# Reading the binding site of a ferredoxin, one swap at a time

The target is a ferredoxin from Hyphomonadaceae, possibly a single domain of a longer protein. Ferredoxins are small iron-sulfur proteins that carry electrons.

Target sequence: MAYRIHIHRRSTHWAKPSEGNITLDEVKALALKYPYLDFVEREERVGIGQCCGGKVCWTDDNILMGFQFAEGQLTADYVDDETVCRALYLAGLLKAKVQGDEGEFYRAGADGVEHYKS

The binder is a 69-residue minibinder.

Starting binder sequence: QNPWQLIALIETAIYLKSEGEKSFSIEELKELLKKLEKDYEKESGQKKKFLEFEIKRYKKEIEELEKSQ

Structure prediction before any mutation:
Amino acid sequence: MAYRIHIHRRSTHWAKPSEGNITLDEVKALALKYPYLDFVEREERVGIGQCCGGKVCWTDDNILMGFQFAEGQLTADYVDDETVCRALYLAGLLKAKVQGDEGEFYRAGADGVEHYKS
Amino acid sequence: QNPWQLIALIETAIYLKSEGEKSFSIEELKELLKKLEKDYEKESGQKKKFLEFEIKRYKKEIEELEKSQ
């Protein structure tokens, strides 16, 4: 699998969900408040479980470029410089952090978008 | 400069100021917003409408930050 980025409220994106969650309600509210954001929910059921989740995306963009909600986090599979900037936008609105699969955190500073390990 | 880069810079700075952390000054935020307005003028369609919405929101948030000084 390719490199991913995660929007989360934990110490690290692989920490237990009990450390902190972005809630489904918060994600839905975000899409209602910001008219150019959409949350595309999946309502199909699989077996006896509930089909839950969906993607945060922009109304003018391909849903495949969106951020998948799961387990209290948002995750993007397709990552480039623009996607990181979109992640930082969402993280700002959600009071969350942006972290890549290698553990690096992203931020926007005086010299642009940068990453660091804490 | 990529409009998404400017958006990320402005959004992050507003968030950091709301948390009491060091970030761009109000004057620097206004300069970034001015650059974003130039990008808005070059855009059309849905993207132009999105930038218009965000620019209006950022002006209001910067104004609120100025009042808290």

Nothing here was measured: the structures and the binding outcomes alike came from computation. "The reference" means the best design so far, and each trial changed that design.

The target's site mixes several surfaces. Its helices supply K33, E82, C85, R86, L88, Y89, G92 and L93. Strands add W58, A108, G109, G112 and V113, and loops add Y34, P35, Y36, T59, D60, K95, A110 and D111. It therefore offers aromatic rings, a small-residue patch around G109, and a few charges.

The starting binder met it with two helices. From helix 1, W4, Q5, I7, A8, L9, E11, T12 and Y15 reached the target's helices and the 108–112 strand region. From helix 3, Q46, K49, F50, F53, E54 and R57 covered the aromatic side near Y34, Y36 and Y89. F24, in a loop, touched G109 and A110.

## 1. T12→V with R57→K

The double variant was predicted to lose a great deal of affinity for the target, so the reference stayed as it was. In the reference, T12 on helix 1 sat against the target's A108, and R57 on helix 3 lay against Y34. Neither new side chain could be placed reliably in the model. Valine is close to threonine in size and lysine keeps arginine's positive charge, so the contacts don't explain so large a drop, and the pair can't be separated here.

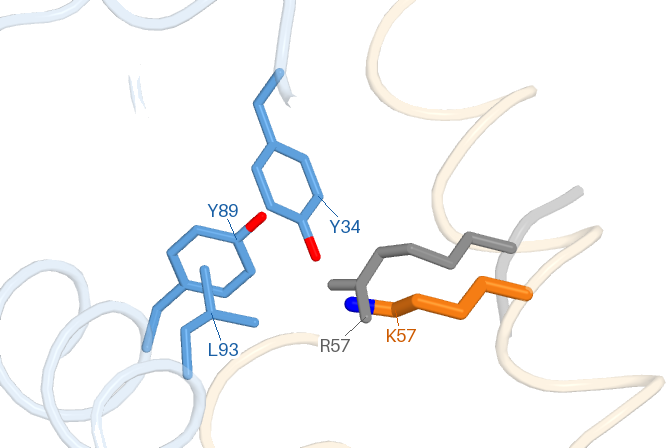
Close-up of R57→K, with the old side chain gray, the new one orange and the target's Y34, Y89 and L93 blue. Each close-up shows one of several predicted models, with close polar atoms joined by dashes; the description keeps to bonds found in a majority of the models.

## 2. Y15→L

With this swap in place, the reference was expected to be matched as a binder, not beaten, and it was kept. Y15, on helix 1, had rested on the target's G92 and K95; L15 held no steady contact with the target. Elsewhere the binder's N2 gained a hydrogen bond to E82 and T12 one to the backbone of A108, while W4 lost C85, F24 lost A110 and Q46 lost D60. These gains and losses may roughly have cancelled.

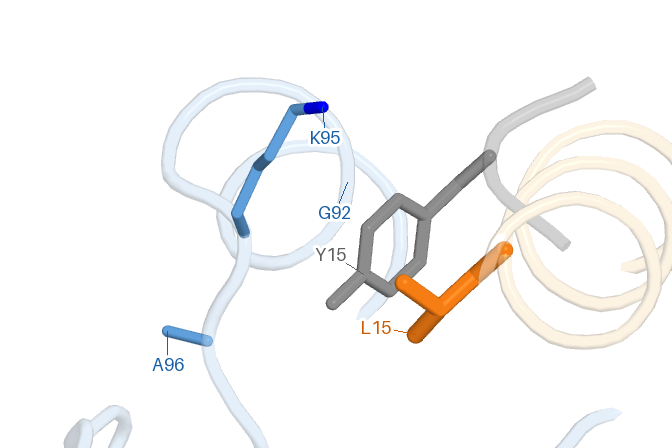
Close-up of Y15→L, with the target's G92, K95 and A96 drawn.

## 3. A8→M with L9→Q

Judged against the reference, this pair conferred much weaker predicted binding and was dropped. On helix 1, A8 had touched the target's C85 and L88, while L9 sat against A108 and G112. Neither replacement had a dependable position. Methionine is much bulkier than alanine, and glutamine puts a polar group where a greasy one had been, so either could plausibly have hurt. The trial doesn't say which did.

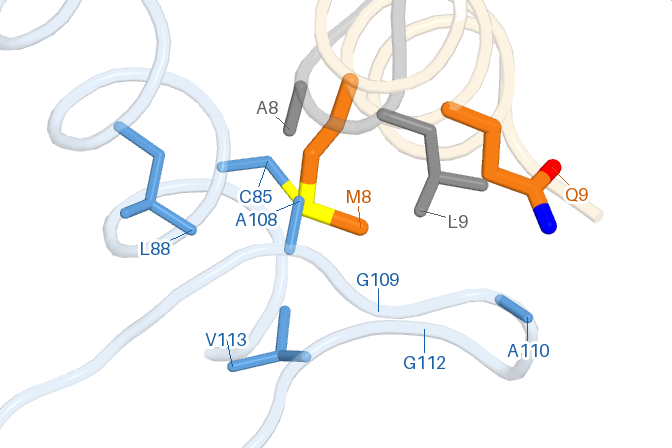
Close-up of A8→M and L9→Q, with the target's C85, L88, A108, G109, A110, G112 and V113 drawn.

## 4. L16→K

The L16→K variant was predicted to lose affinity for the target, by a plain margin, and the reference stood. L16 is on helix 1 but had no steady contact with the target, and neither did K16. The visible losses were elsewhere: the binder's W4 came away from C85 and F24 from A110. One possible reading is that the leucine supported the binder's own packing, which a charged lysine would do less well.

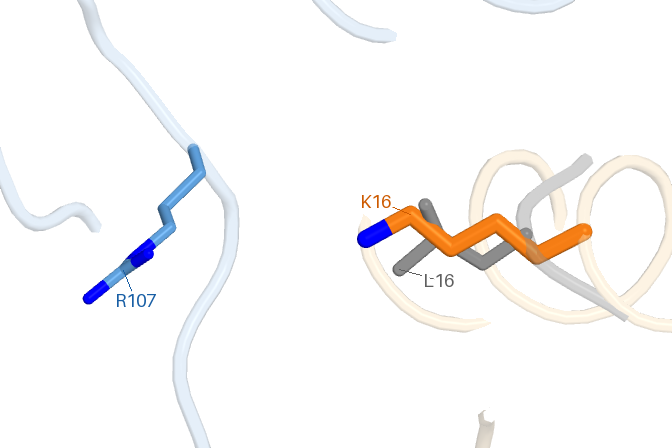
Close-up of L16→K, with the target's R107 drawn.

## 5. F53→H

Against this variant, the reference was computed to be the better binder, again by a plain margin, and it was retained. F53 on helix 3 had covered the target's Y34, P35 and Y36; H53 kept only Y34. F50 picked up Y89, but W4 lost C85 and Q46 lost D60. Histidine is aromatic too, but smaller and more polar, which probably suited this ring-and-proline surface less well.

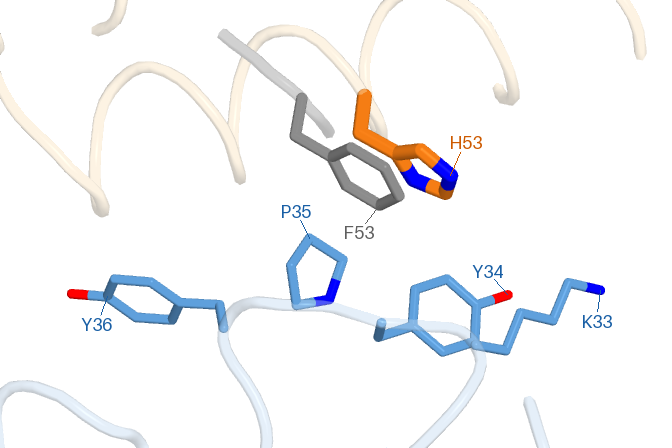
Close-up of F53→H, with the target's K33, Y34, P35 and Y36 drawn.

## 6. N2→D with F50→I

Compared with the reference, the pair gave diminished predicted binding, a clear loss though not a drastic one, and it was not carried forward. N2, in the loop before helix 1, had no steady contact with the target. F50 on helix 3 had sat against the target's Y36 and W58. Neither D2 nor I50 could be placed with confidence. Losing an aromatic ring between two others is a likely cost, but N2→D may have contributed.

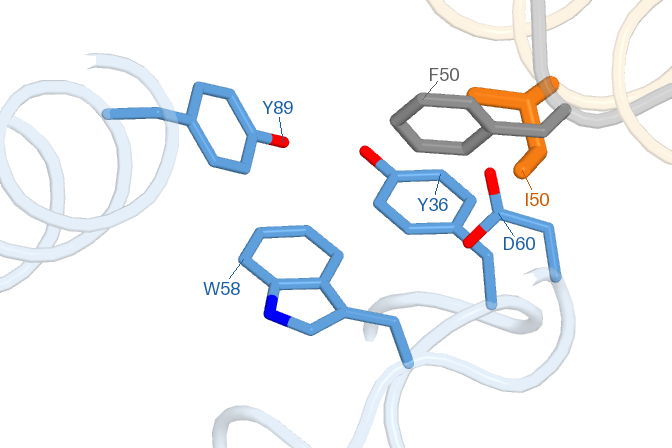
Close-up of F50→I, with the target's Y36, W58, D60 and Y89 drawn.

## 7. I7→A with T12→V

This double variant was predicted to gain affinity for the target, by a plain margin, and it became the new reference. Both positions are on helix 1. A7 still touched the target's Y89, as I7 had, while V12 gave up A108 for a marginal contact with G92. The binder's N2 gained a hydrogen bond to E82 and contact with C85, and W4 gained a hydrogen bond to E82. W4's packing against E82, A8's contact with C85 and F24's with A110 were lost. The smaller alanine may have let the helix settle differently, though the two swaps weren't separated.

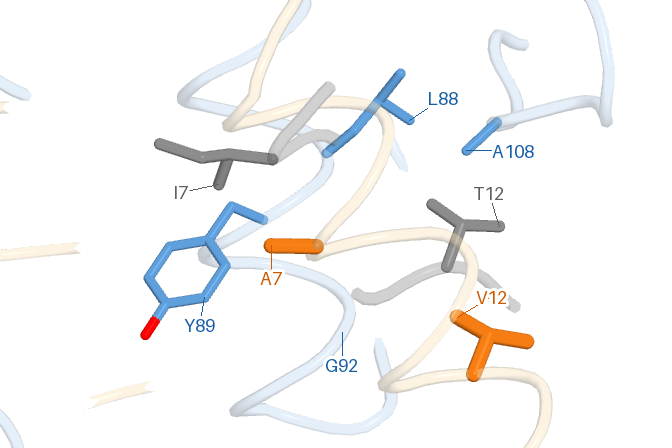
Close-up of I7→A and T12→V, with the target's L88, Y89, G92 and A108 drawn.

## 8. Y15→F with Q46→A

Set against this pair, the reference was modelled as much the better binder, and it stayed. Y15 now rested on the target's K95, and Q46 on helix 3 hydrogen-bonded to T59 and sat against D60. Neither F15 nor A46 had a trustworthy position. Alanine can't make glutamine's side-chain hydrogen bond, a plausible source of loss, but the share due to Y15→F is unknown.

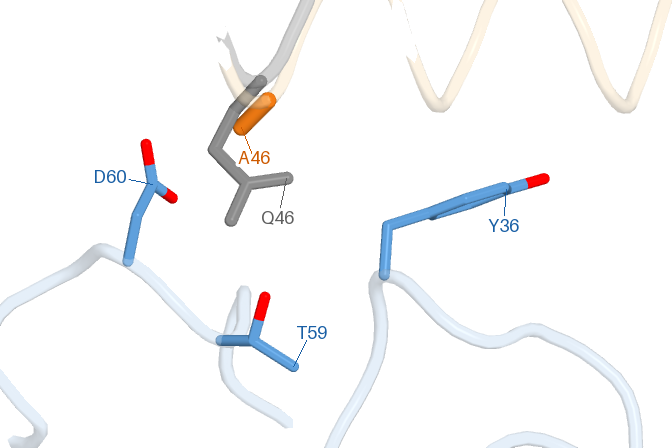
Close-up of Q46→A, with the variant laid onto the earlier design's pose and the target's Y36, T59 and D60 drawn.

## 9. Q5→E

Judged against the reference, Q5→E conferred much poorer predicted binding, and it went no further. Q5, on helix 1, had been one of the busiest residues: it touched the target's C85, A108, G112 and V113 and hydrogen-bonded to the backbone of G109. E5 could not be placed reliably. The two side chains are nearly the same size, so the new negative charge is the likely problem in this mostly uncharged pocket.

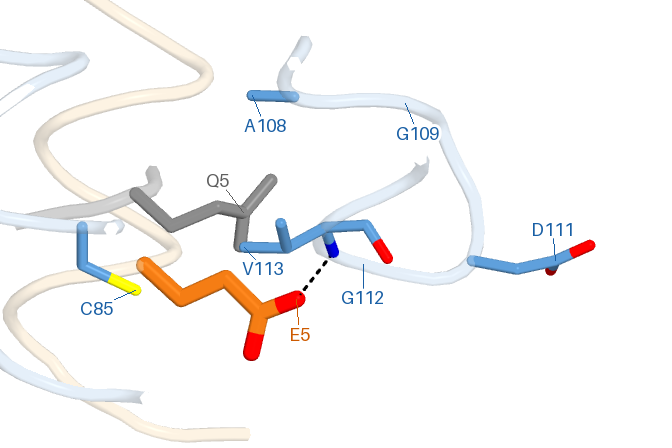
Close-up of Q5→E, with the target's C85, A108, G109, D111, G112 and V113 drawn.

## 10. E19→Q

The E19→Q variant was predicted to lose affinity heavily, leaving the reference in place. E19 is on helix 1 and had no steady contact with the target, and Q19 had none either. No other contact was seen to change. The swap removes a negative charge, but the contacts give no reason for a loss this large.

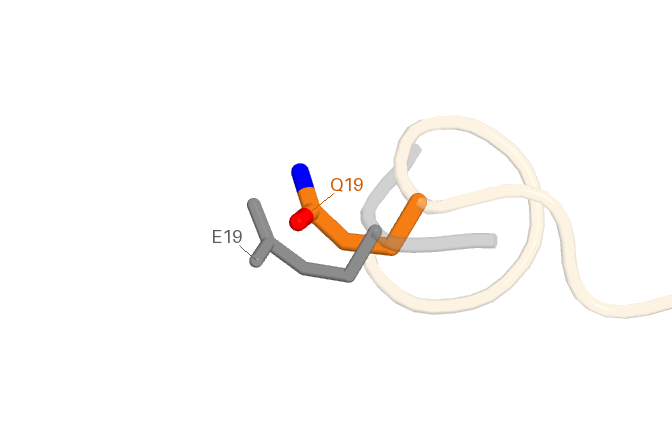
Close-up of E19→Q, where no target residue is close enough to be drawn.

## 11. K34→E

Here too the reference was expected to be the better binder by a wide margin, and the swap was set aside. K34 is on helix 2, away from the interface, and neither the lysine nor the glutamate held any steady contact with the target. The swap reverses a charge, which might have disturbed the binder itself, but the interface contacts don't show how.

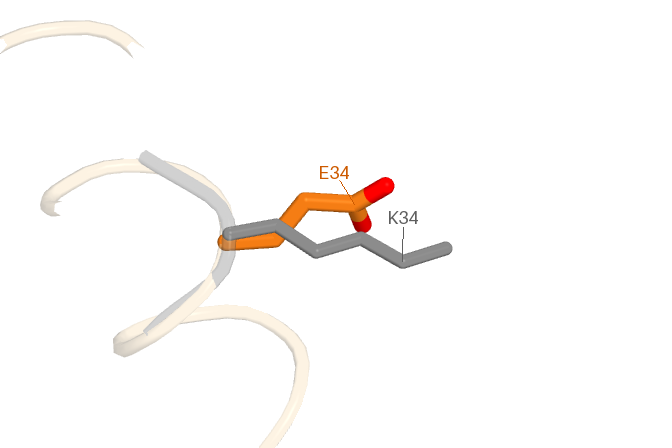
Close-up of K34→E, where no target residue is close enough to be drawn.

## 12. K47→L

Relative to the reference, K47→L conferred sharply diminished predicted binding, and the lysine was kept. K47, on helix 3, had formed a salt bridge with the target's E82. L47 had no reliable position, and leucine carries no charge with which to replace that bridge. Leaving E82 without its partner is the likeliest reason for the drop.

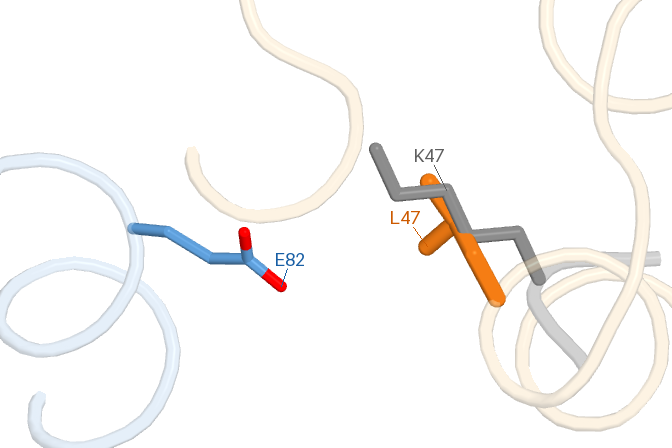
Close-up of K47→L, with the target's E82 drawn.

## 13. A7→P with R57→N

This pair was predicted to lose much of the reference's affinity, and it was rejected. A7 on helix 1 had touched the target's Y89, and R57 on helix 3 had lain against Y34. Neither replacement could be placed with confidence. Proline tends to disrupt helices, and asparagine is shorter than arginine and uncharged. Either change could have done the damage, and the trial can't divide the blame.

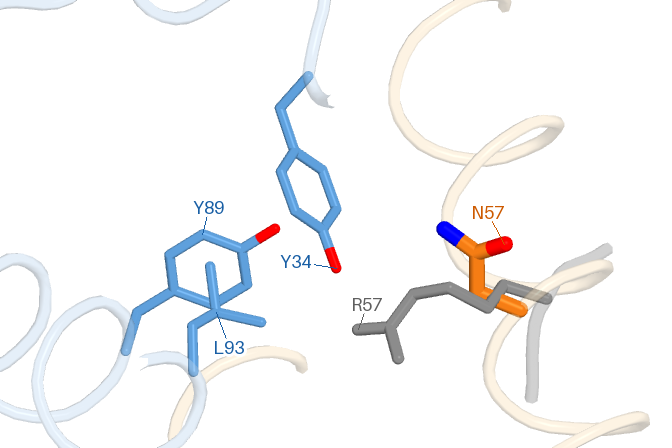
Close-up of R57→N, with the target's Y34, Y89 and L93 drawn.

## 14. A7→F with F53→R

Against this pair, the reference was again computed to be far the better binder, and it was kept. A7 had touched the target's Y89, and F53 had covered Y34, P35 and Y36. Neither new side chain had a dependable position. Phenylalanine is far bulkier than alanine, and arginine swaps an aromatic ring for a charge. Trial 5 had already suggested that position 53 wants its phenylalanine, but the two effects remain mixed here.

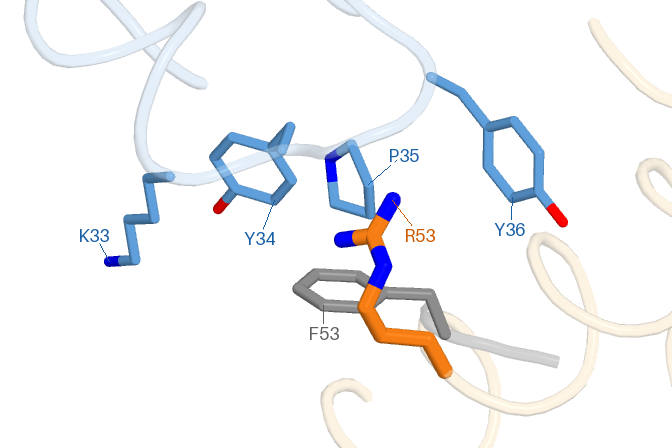
Close-up of F53→R, with the target's K33, Y34, P35 and Y36 drawn.

## 15. Q46→A

Judged against the reference, Q46→A on its own conferred much weaker predicted binding, and it was not adopted. A46 still touched the target's D60, but the hydrogen bond to T59 was gone, and the binder's W4 lost its contact with Y89. The missing hydrogen bond is the likely reason. This swap alone was enough for a large loss, so trial 8 needed no harm from Y15→F.

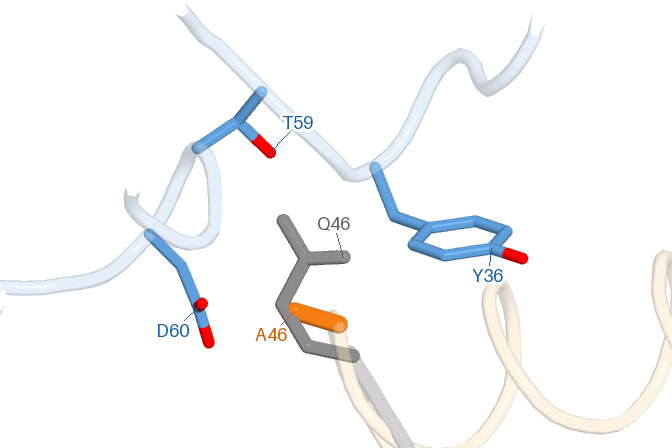
Close-up of Q46→A, with the target's Y36, T59 and D60 drawn.

## 16. Q46→E

The Q46→E variant was likewise predicted to lose a great deal of affinity, and the reference stood. E46 stayed against the target's D60 but lost the hydrogen bond to T59. N2 lost its hydrogen bond to E82 and Q5 its contact with A108, while W4 exchanged Y89 for E82. Besides the lost bond, a glutamate beside D60 sets two negative charges close together, which probably didn't help.

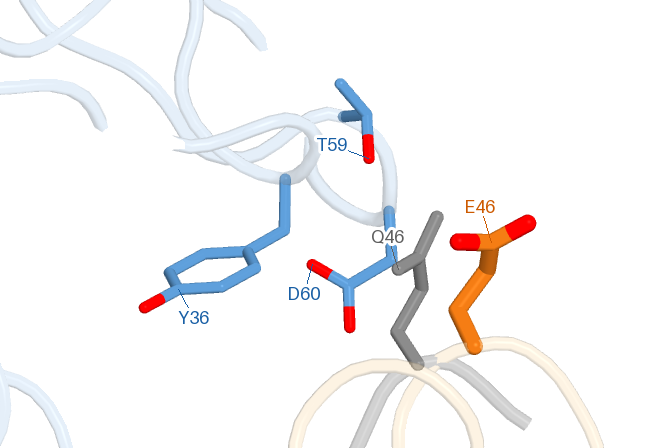
Close-up of Q46→E, with the target's Y36, T59 and D60 drawn.

## 17. R57→K

With this swap made, the reference was predicted to be outperformed by a wide margin, and the variant replaced it. R57 had lain against the target's Y34; K57 hydrogen-bonded to it instead. E54 lost its contact with Y36. The new hydrogen bond may help, but one bond seems a thin explanation for so large a gain.

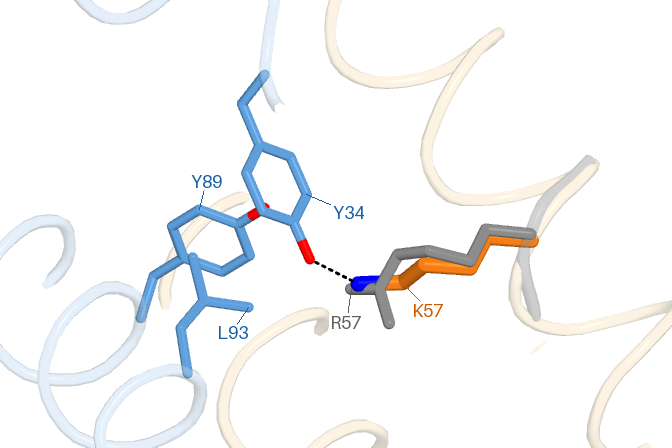
Close-up of R57→K, with the target's Y34, Y89 and L93 drawn.

This last variant was the best design overall, predicted to bind far better than the start. It carries I7→A, T12→V and R57→K.

Final binder sequence: QNPWQLAALIEVAIYLKSEGEKSFSIEELKELLKKLEKDYEKESGQKKKFLEFEIKKYKKEIEELEKSQ

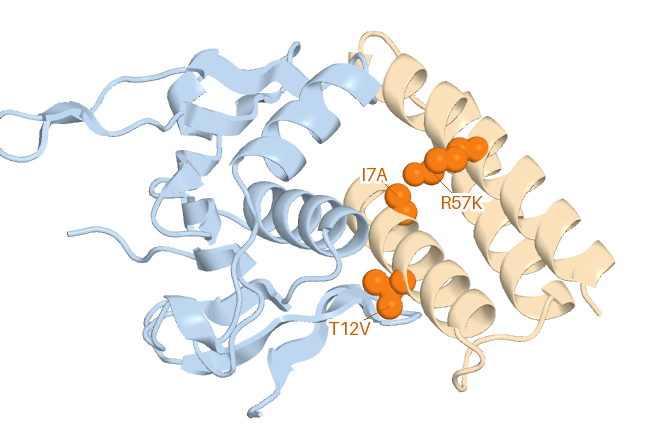
The whole final complex, with the target pale blue, the binder pale orange and the side chains that differ from the start shown as orange spheres.

## What this target wants from a binder

The predictions favor a helix 1 that pairs aromatic and small side chains with one well-placed amide. In the final model W4 spans the target's Y36, W58, C85, R86 and Y89, and Q5 serves the patch around G109. Q5 should stay neutral, since glutamate there was costly. A small residue at 7 looks best: alanine came in with a gain, while proline and phenylalanine each arrived in losing pairs. Keeping A8 and L9 is the safer course, though they were only changed together. Position 15 was forgiving, at least in the starting design.

On helix 3, the predictions favor aromatic rings against the target's Y34, P35 and Y36. F53 has the better support, and F50 was only tested alongside another swap. Q46 should keep its hydrogen bond to T59, since both alanine and glutamate failed there, and K47 should keep its positive charge opposite E82. Lysine at 57 suited Y34 in the final setting.

That setting matters. The design from trial 1 differs from the final one only at position 7, isoleucine against alanine, yet one was predicted far worse than the start and the other far better. A swap that fails in one background may deserve another try in a different one.

Finally, avoid treating residues outside the interface as free. Swaps at L16, E19 and K34 all lowered predicted binding without touching the target, for reasons the contacts leave open.